What a recombinase surface asks of an antibody: a mutation-by-mutation walk

The target is a resolvase/invertase-type recombinase catalytic domain-containing protein from Streptomyces, and the sequence shown may be one domain of it. Enzymes of this family cut and rejoin DNA.

Target sequence: MTAPPPLAYIYDRCVTSNPALLDLRLAACTEYLAEQGWHGAGRFVDFGDDALTKGPRPEFDAMLRAMREAAGRERVCLVYDWGRLSHDLDHRQKFTDAVLATGAWLTTVGGQTVRAGAVPDGRLTAGPVIV

The binder is an antibody Fv, with its heavy variable chain called HC and its light variable chain called LC.

Starting binder sequence: VH: EVKLQESGAELVKPGASVKLSCKASGYNFLVARIDWVKQRPGQGLEWIGNISLLLRRVNYNEKFKNKATLTVDTSSSTAYMQLSSLTSDDSAVYYCAREDFGADTTDTIALSFWGQGTSVTVSS VL: DIVMTQSQKFMSTSVGDRVSITCKASQNGYYQLSWYQQKPGKSPKPLIYWVSNRHTGVPDRFTGSRSGTDFTLTISNVQSEDLADYFCEQRVGRTLTFGAGTKLELK

Modelled complex:
Amino acid sequence: MTAPPPLAYIYDRCVTSNPALLDLRLAACTEYLAEQGWHGAGRFVDFGDDALTKGPRPEFDAMLRAMREAAGRERVCLVYDWGRLSHDLDHRQKFTDAVLATGAWLTTVGGQTVRAGAVPDGRLTAGPVIV
Amino acid sequence: EVKLQESGAELVKPGASVKLSCKASGYNFLVARIDWVKQRPGQGLEWIGNISLLLRRVNYNEKFKNKATLTVDTSSSTAYMQLSSLTSDDSAVYYCAREDFGADTTDTIALSFWGQGTSVTVSS
Amino acid sequence: DIVMTQSQKFMSTSVGDRVSITCKASQNGYYQLSWYQQKPGKSPKPLIYWVSNRHTGVPDRFTGSRSGTDFTLTISNVQSEDLADYFCEQRVGRTLTFGAGTKLELK
């Protein structure tokens, strides 16, 4: 029997006043997961200025809970770009590490991936290569 | 409401080219993936290819990669398909259709909206 | 490469019958299979998406199902307006693949 496809969890963060750009990013994520043949497992969107760096991220936390509950399946966090996690590099690393700690991996719609223990550009580091 | 309006019937000579259009309305064209489908008289459906603005991709069925060229004009919300080096085997009805991804981003609704079709007849 | 095969080109039926149209995948896997209806001179119309979900406005006499690699469109209590061509379709990566179609005719 063929192994089931990965479960894809879409994450985004958005200031409340810009729903048109959010819609475009979510559509791109949906199209990307369809191309990969992945099973969509939900979308999680945090709103407001607090989602930038310091405020609570209840939807990110809900995504992590859902990923932990689905342990045993391959799981991927799908974002439009790495800025969806944070524009701040230290906080971006924190959120990336949190996803990796569930046993999941991460990707953008551009195909840039982060996996636990991966060697991006030939070195063993925690976290993604920032471009 | 989503509508796909295709261009009118074409009568062309062998060896010529034709450019078919598919004008979209009733949705944000930038989120569309538009597919093109061929149907010869009395025959089944053949997928030609699709074009995605969000992912900036054009994908072709290998059978059609040297026959069809897919483009879009975002200012007019119109998708185009050019068919080149026409032969009698290219005589068919050509449909455009929109791939619809479900309201929950986790589900795919396949080709939910279809144009009315454009008849192309290649005759000597 | 995944091939979708509709081995029955024609099926004969009578109004009121129950018919089943089959689409077979060439290998096991997870599928987002869709079904379309096409009447003569008309564009195809979506019936079923994701194996078993009816598209908006499709009567509940149309049902989709799967057993192994066999996908089935079942029409209960066939009506005269159901006489049409039926196609399955599957996404394969970035591409789509149609079955060859099954024509449902009156006996």
């Amino acid at each position: 029997m063929t192994a089931p496809p990965p479960l894809a969890y879409i994450y985004d963060r958005c200031v409340t006043s810009n729903p048109a750009l959010l819609d475009l990013r979510l559509a791109a994520c949906t199209e990307y997961l369809a191309e990969q043949g992945w099973h969509g497992a939900g979308r999680f969107v945090d709103f407001g200025d607090d989602a930038l760096t310091k405020g609570p991220r209840p939807e990110f936390d809900a995504m992590l809970r859902a990923m932990r509950e689905a342990a045993g399946r391959e799981r991927v966090c799908l974002v439009y770009d790495w800025g969806r996690l944070s524009h701040d590099l230290d906080h971006r690393q924190k959120f990336t590490d949190a996803v990796l700690a569930t046993g999941a991996w991460l990707t953008t719609v551009g195909g840039q991936t982060v996996r636990a223990g991966a060697v991006p550009d030939g070195r063993l580091t925690a976290g993604p290569v920032i471009v | 409401e989503v509508k796909l309006q295709e261009s009118g019937a074409e009568l062309v000579k062998p060896g010529a080219s034709v450019k078919l259009s598919c004008k979209a309305s009733g949705y944000n064209f930038l989120v569309a993936r538009i597919d093109w489908v061929k149907q010869r008289p009395g025959q089944g459906l053949e997928w030609i290819g699709n074009i995605s603005l969000l992912l900036r991709r054009v994908n072709y069925n290998e059978k059609f990669k040297n026959k069809a060229t897919l483009t879009v004009d975002t200012s007019s919300s119109t998708a185009y398909m050019q068919l080149s080096s026409l032969t009698s085997d290219d005589s068919a009805v050509y449909y455009c259709a929109r791939e619809d991804f479900g309201a929950d981003t986790t589900d795919t609704i396949a080709l939910s909206f279809w144009g009315q079709g454009t008849s192309v007849t290649v005759s000597s | 490469d995944i091939v979708m095969t509709q081995s029955q080109k024609f099926m004969s039926t009578s109004v009121g019958d129950r018919v089943s149209i089959t689409c077979k995948a060439s290998q096991n896997g997870y599928y987002q299979l869709s079904w379309y209806q096409q009447k003569p001179g008309k564009s195809p119309k979506p019936l079923i998406y994701w194996v078993s979900n009816r598209h908006t406005g499709v009567p509940d006499r149309f049902t989709g199902s799967r057993s192994g690699t066999d996908f089935t469109l079942t029409i209960s209590n066939v009506q005269s307006e159901d006489l049409a061509d039926y196609f399955c379709e599957q996404r394969v990566g970035r591409t789509l693949t149609f079955g060859a179609g099954t024509k449902l005719e009156l006996k």

Residues are numbered sequentially along each chain as shown, not by an antibody numbering scheme. Every structure and every binding change described here comes from a structure prediction model's rating of each variant's interface; nothing has been measured.

The antibody sits on a target helix that displays two acids, Glu31 and Glu35, beside a small nonpolar patch of Leu24, Ala27, Ala28 and Ala34. In the starting model, HC Arg33 forms salt bridges with both acids, while HC Arg57 and LC Arg94 each pair with Glu35. HC Ser52 hydrogen-bonds to Glu31. HC Val31, Leu54, Leu55 and Phe101 cover the helix's nonpolar and neighboring surface. At the edges, HC Thr106 touches the loop glycines Gly40 and Gly42, and LC Tyr30 lies against Pro4 and Pro5 near the target's N-terminus.

The first mutant changes two residues in LC CDR3, Arg91 to Met and Arg94 to Lys. Together they are predicted to be severely damaging, so the starting antibody remains the best design so far. Before the change, Arg91 packs against target Ala34, and Arg94 packs on Glu35 and forms a salt bridge with it. Afterward the model can't place the antibody with confidence, so no new contacts can be read. Lys keeps the positive charge at 94, which suggests that charge alone doesn't rescue the pair, but this mutant can't say which mutation does the harm.

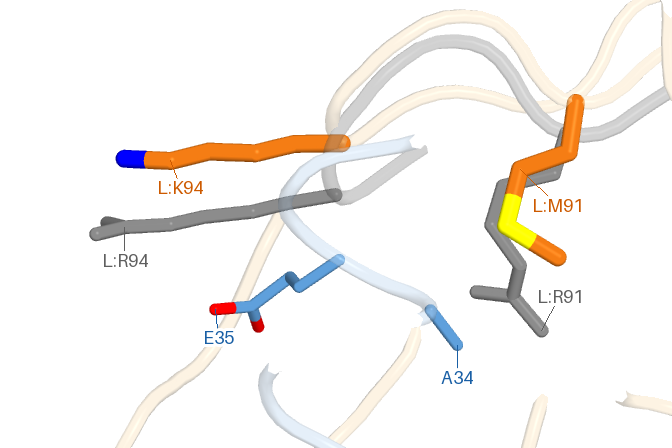
With old side chains in gray, new ones in orange and target residues in blue, this close-up shows LC Arg91 to Met and LC Arg94 to Lys near Ala34 and Glu35. In every panel, a dashed line is a polar contact in that particular model; some don't hold up in repeat predictions, and the text doesn't count them.

Next comes HC Arg33 to Trp, in CDR1. The mutant scores far below the best design so far, and Arg33 stays. That arginine packs on target Glu31 and Glu35 and forms salt bridges with both. With Trp the predicted placement is no longer reliable. A likely reason is that a large, uncharged aromatic ring can't replace a positive charge facing two acids.

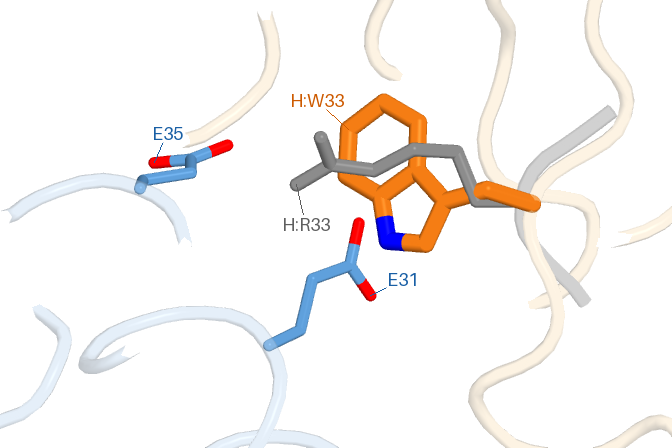
HC Arg33 to Trp, laid onto the earlier design's pose, is drawn with target Glu31 and Glu35.

In HC CDR2, Leu55 to Asn swaps a nonpolar side chain for a polar one. It strongly underperforms in silico, and Leu55 is kept. Leu55 rests on target Glu31, Tyr32 and Glu35, presumably touching the carbon-rich parts of those side chains. The Asn mutant gives no dependable binding pose. Asn offers less nonpolar surface, which may be why it fails to hold this spot.

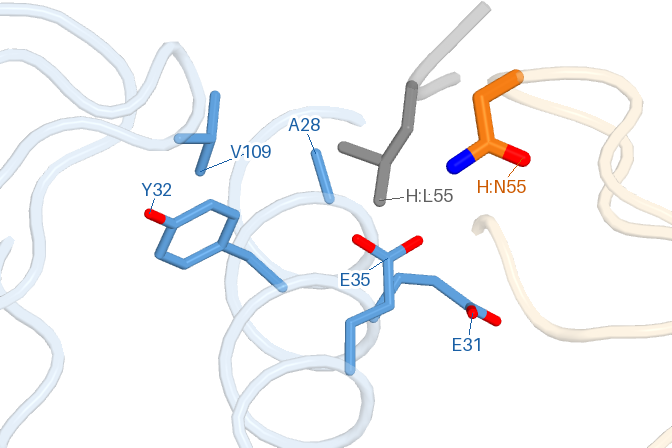
HC Leu55 to Asn is shown with nearby target residues including Glu31, Tyr32 and Glu35.

Another CDR2 mutant carries HC Arg57 to Val. This mutation is expected to hurt badly, and the best design so far is unchanged. Arg57 packs on target Glu35 and makes a salt bridge with it; once Val takes its place, the model loses confidence in where the antibody sits. Val has no charge to offer an acid, so the lost pairing is a reasonable explanation.

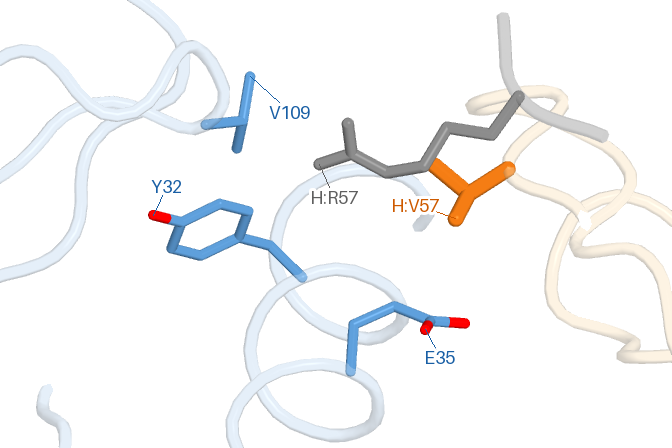
HC Arg57 to Val appears beside target Tyr32, Glu35 and Val109.

HC Phe101 to Met moves to CDR3, at the center of the interface. The mutant outperforms the starting antibody in silico by a plain margin, so Met101 is carried forward in the new best design so far. Phe101 packs on target Thr30, Glu31 and Ala34, whereas Met101 keeps Thr30 and Glu31 but gives up Ala34. Elsewhere, HC Asp107 gains packing and a hydrogen bond with His39, and LC Tyr31 gains a hydrogen bond to the backbone of Ala3. In exchange, HC Arg33 loses its salt bridge with Glu31, and LC Tyr30 leaves Pro4 and Pro5. Met is nonpolar but more flexible than Phe, which may let the surrounding contacts settle differently.

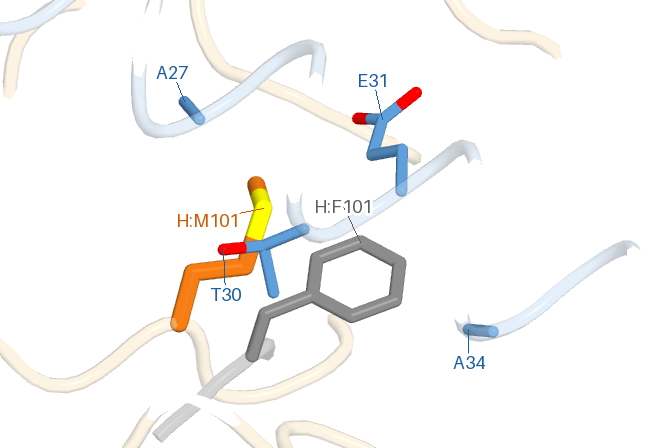
HC Phe101 to Met is seen against target Ala27, Thr30, Glu31 and Ala34.

Does another positive charge help near the acids? HC Ser52 to Arg, in CDR2, tests the idea. It underperforms the best design so far, and Ser52 returns. Ser52 makes a hydrogen bond to target Glu31; Arg52 packs on that same acid and forms a salt bridge with it. Meanwhile HC Arg33 switches its salt bridge from Glu35 to Glu31. Two arginines now share one acid, so the new charge may be partly redundant.

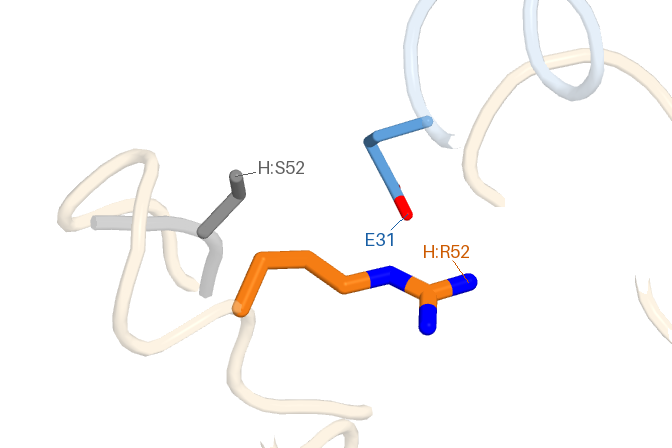
HC Ser52 to Arg is drawn next to target Glu31.

The next mutant pairs HC Thr106 to His, in CDR3, with LC Asn28 to Ile, in CDR1. Taken together, the mutations are predicted to be damaging, though not drastically, and neither is kept. In the Met101 design, Thr106 packs on target Ile10, Gly40, Gly42 and Arg43, and its side chain hydrogen-bonds to the backbone of Gly40. His106 touches Gly40, Ala41 and Gly42 without that hydrogen bond. LC Asn28 only grazes Thr2, while Ile28 packs on Met1. HC Arg33 gains a salt bridge with Glu31, and HC Arg57 stops packing on Glu35. These mixed changes don't reveal which mutation is costly.

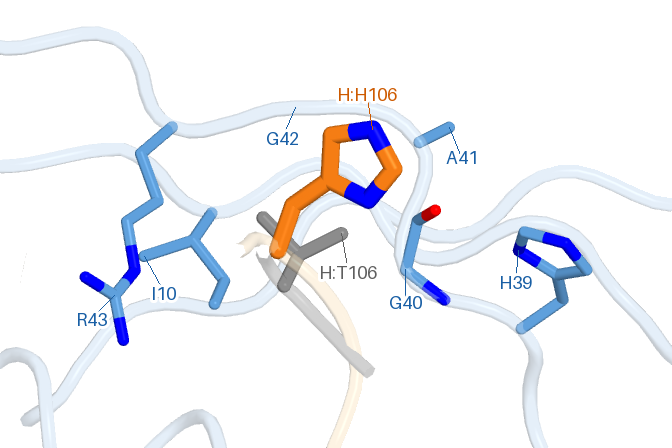
HC Thr106 to His is shown among target residues Ile10 and His39 through Arg43.

HC Thr105 to Val, one position earlier in CDR3, comes next. The mutant scores far below the best design so far, and Thr105 remains. Thr105 makes only slight contact with target Arg43, yet with Val the model finds no trustworthy placement. Val is close to Thr in size but lacks the hydroxyl, so lost polarity may matter. The original contact is too small to explain such a large drop by itself.

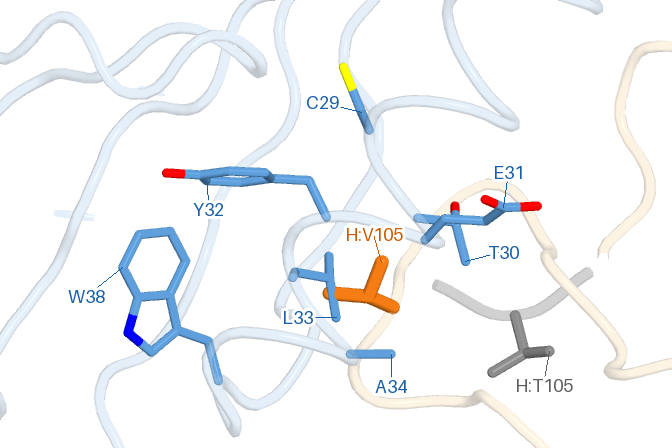
HC Thr105 to Val, laid onto the earlier design's pose, is shown with target residues including Thr30, Glu31 and Ala34.

A gentler change at a familiar site is HC Arg33 to Lys. It too is predicted to be severely damaging, so Arg33 stays. In the best design so far, this arginine packs on target Glu31 and forms a salt bridge with Glu35. The Lys mutant has no interface the model will commit to. Lys keeps the charge but has a smaller charged group, which suggests that this position needs more than a positive charge.

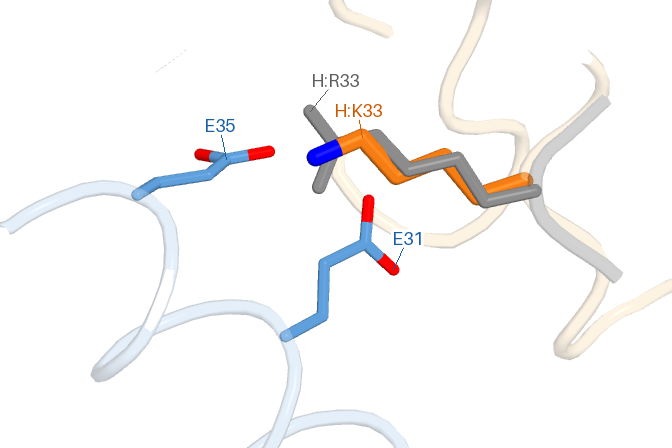
HC Arg33 to Lys is drawn with target Glu31 and Glu35.

Two HC mutations arrive together: Val31 to Lys in CDR1 and Ser52 to Tyr in CDR2. The double mutant is expected to hurt severely, and both original residues are retained. Val31 packs on target Leu24 and Ala27, and Ser52 hydrogen-bonds to Glu31. Neither contact can be traced in the mutant, whose pose is too uncertain to read. Placing a charged Lys against a nonpolar patch is a plausible problem, but the bulky Tyr may contribute as much.

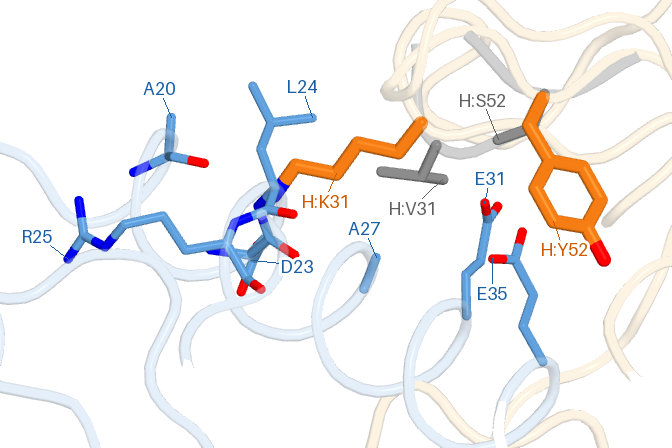
HC Val31 to Lys and HC Ser52 to Tyr, laid onto the earlier design's pose, are shown near target residues including Leu24, Ala27 and Glu31.

HC Thr106 to Tyr puts a large aromatic residue at the CDR3 position that faces the glycine loop. This mutation is predicted to be tolerated, scoring about level with the best design so far, but it isn't carried forward. Tyr106 still packs on target Gly40, Gly42 and Arg43, while contact with Ile10 and the hydrogen bond to the backbone of Gly40 disappear. HC Leu54 also leaves Ala28, and HC Arg57 no longer packs on Glu35. The ring's larger surface may offset some of these losses.

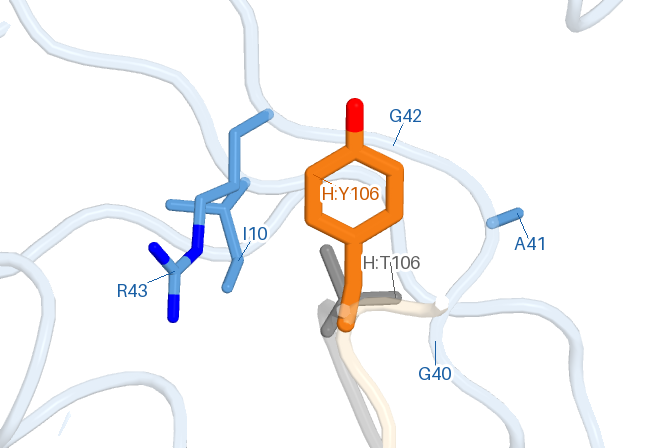
HC Thr106 to Tyr is seen beside target Ile10, Gly40, Ala41, Gly42 and Arg43.

On the light chain, the CDR1 mutation Asn28 to Thr is tested alone. The mutant underperforms in silico, and Asn28 is kept. Both the old and the new side chain make only marginal contact with target Thr2. The one listed gain, a salt bridge between HC Arg33 and Glu31, would seem favorable. The contacts therefore don't explain the decline.

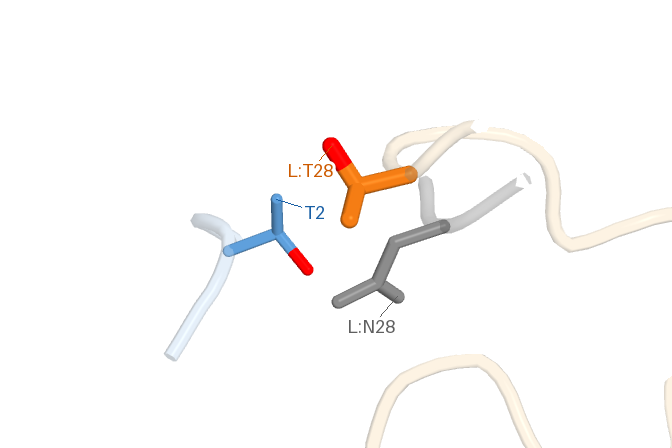
LC Asn28 to Thr is drawn near target Thr2.

Nearby in the same loop, LC Tyr31 to Val removes both an aromatic ring and a hydroxyl. It falls far below the best design so far in the predictions, which leaves Tyr31 in place. The Tyr side chain hydrogen-bonds to the backbone of target Thr2 and Ala3 and packs on Pro5. With Val, the docking becomes too uncertain to interpret. Val is smaller and can't form those side-chain hydrogen bonds, a likely reason for the loss.

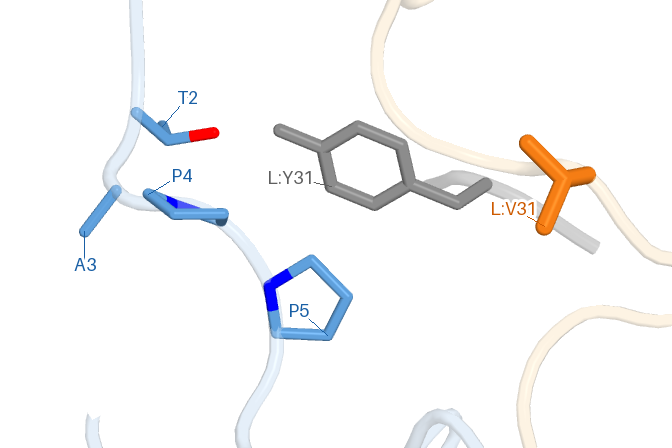
LC Tyr31 to Val is shown with target Thr2, Ala3, Pro4 and Pro5.

A mutant spanning both chains combines HC Leu55 to Tyr with LC Arg94 to Tyr. The pair is predicted to be highly damaging, and neither Tyr is retained. In the best design so far, Leu55 packs on target Glu31, while Arg94 packs on Glu35 and forms a salt bridge with it. The double mutant yields no convincing arrangement. Losing the positive charge opposite Glu35 probably contributes, though the two effects can't be separated here.

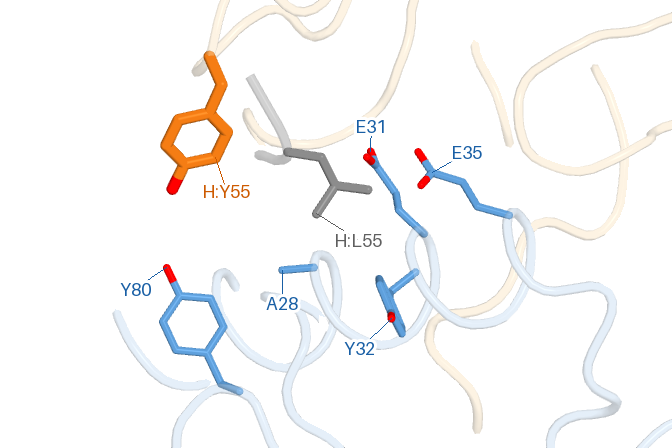
HC Leu55 to Tyr, laid onto the earlier design's pose, appears with target residues including Glu31, Tyr32 and Glu35.

LC Arg94 to Lys now stands by itself, without a partner mutation. It scores far below the best design so far, so Arg94 remains. Again the starting contacts are packing and a salt bridge with target Glu35, and again the model can't settle on a pose after the change. This mutant shows that the Lys substitution is enough to cause a large predicted loss. Arg's larger charged group may suit Glu35 better than Lys's.

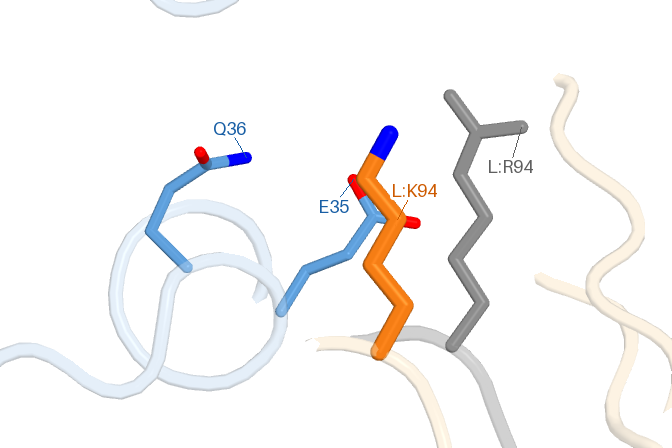
LC Arg94 to Lys is drawn beside target Glu35 and Gln36.

HC Val31 to Ala and HC Thr105 to Asp form the next double mutant. Together they greatly underperform the best design so far, and both are dropped. Val31 packs on target Leu24 and Ala27, whereas Thr105 has only a slight contact with Arg43. No reliable pose survives to show what replaces them. Ala offers less nonpolar surface than Val, which may weaken the predicted hold on the helix, but the Asp could be equally responsible.

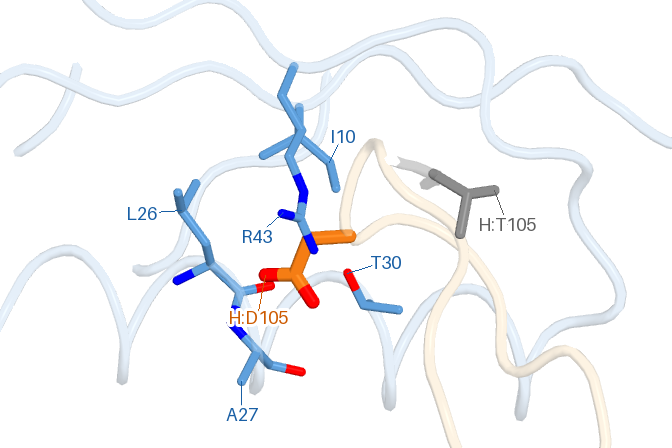
HC Thr105 to Asp, laid onto the earlier design's pose, is shown near target residues including Ile10, Thr30 and Arg43.

The last mutant joins HC Val31 to Leu with HC Thr106 to Gly. The combination is predicted to be strongly advantageous, far above the best design so far, and both mutations are kept. Leu31 retains Val31's contacts with target Leu24 and Ala27 and adds Asp23. Gly106 gives up Thr106's side-chain contacts, but its backbone hydrogen-bonds to Thr30. The neighboring HC Asp104 forms a backbone-to-backbone hydrogen bond with Arg43, and HC Thr105 forms such bonds with Ala41 and Gly42. There are losses too: HC Arg33's salt bridge with Glu35, HC Arg57's packing on Glu35 and LC Tyr31's hydrogen bond to Ala3. Gly's lack of a side chain may let the loop approach more closely, but the gain can't be divided between the two mutations.

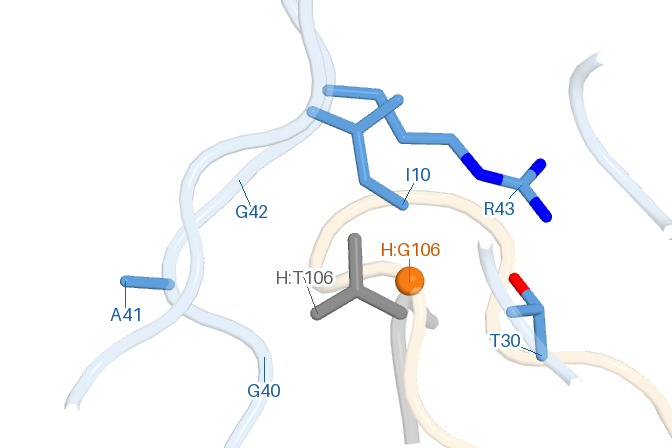
HC Thr106 to Gly is seen with target Ile10, Thr30, Gly40, Ala41, Gly42 and Arg43.

This mutant is the best design overall. It differs from the starting antibody by HC Val31 to Leu, Phe101 to Met and Thr106 to Gly, and it is predicted to be far better, with moderate confidence in its interface.

Final binder sequence: VH: EVKLQESGAELVKPGASVKLSCKASGYNFLLARIDWVKQRPGQGLEWIGNISLLLRRVNYNEKFKNKATLTVDTSSSTAYMQLSSLTSDDSAVYYCAREDMGADTGDTIALSFWGQGTSVTVSS VL: DIVMTQSQKFMSTSVGDRVSITCKASQNGYYQLSWYQQKPGKSPKPLIYWVSNRHTGVPDRFTGSRSGTDFTLTISNVQSEDLADYFCEQRVGRTLTFGAGTKLELK

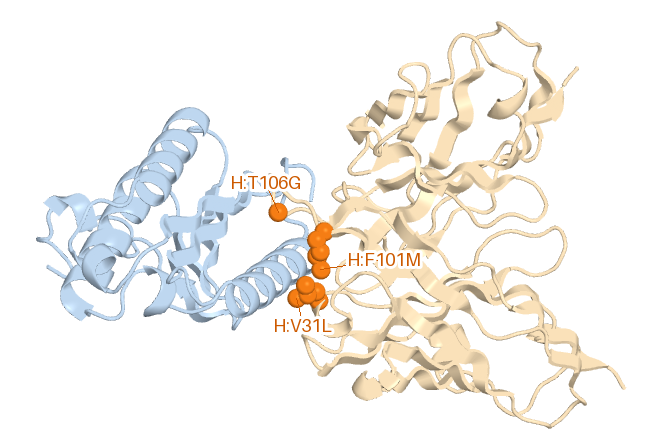
The whole final complex shows the target in pale blue and the antibody in pale orange, with the side chains that differ from the start as orange spheres.

What does this target want from a binder? Above all, the predictions favor arginine opposite the helix's acids. LC Arg94 and HC Arg57 both pair with Glu35 in the final model. Lys fails at LC 94 even when tested alone, and Val fails at HC 57. HC Arg33 tolerates neither Trp nor Lys in the earlier designs, although its salt bridge is absent from the final model, so its role there is less certain. More charge isn't automatically better, as HC Ser52 to Arg shows.

Beside the acids, the predictions favor nonpolar side chains. HC Leu55 should not become Asn, and Tyr fails there in a double mutant. At HC 31, Leu appears in the best design, while Lys and Ala appear only in failed pairs, so a preference for a larger nonpolar residue is likely but not isolated. At HC 101, Met is favored over Phe.

Toward the target's Gly40 to Arg43 stretch, the final model relies on the backbone of the HC CDR3 loop. Gly at HC 106 accompanies that arrangement, Tyr is neutral, and His is seen only in a weaker pair. HC Thr105 is best left alone, since Val is costly by itself. On the light chain, Tyr31 suits the N-terminal loop near Pro5, and Val doesn't replace it. Asn28 is also best kept, although the contacts don't show why.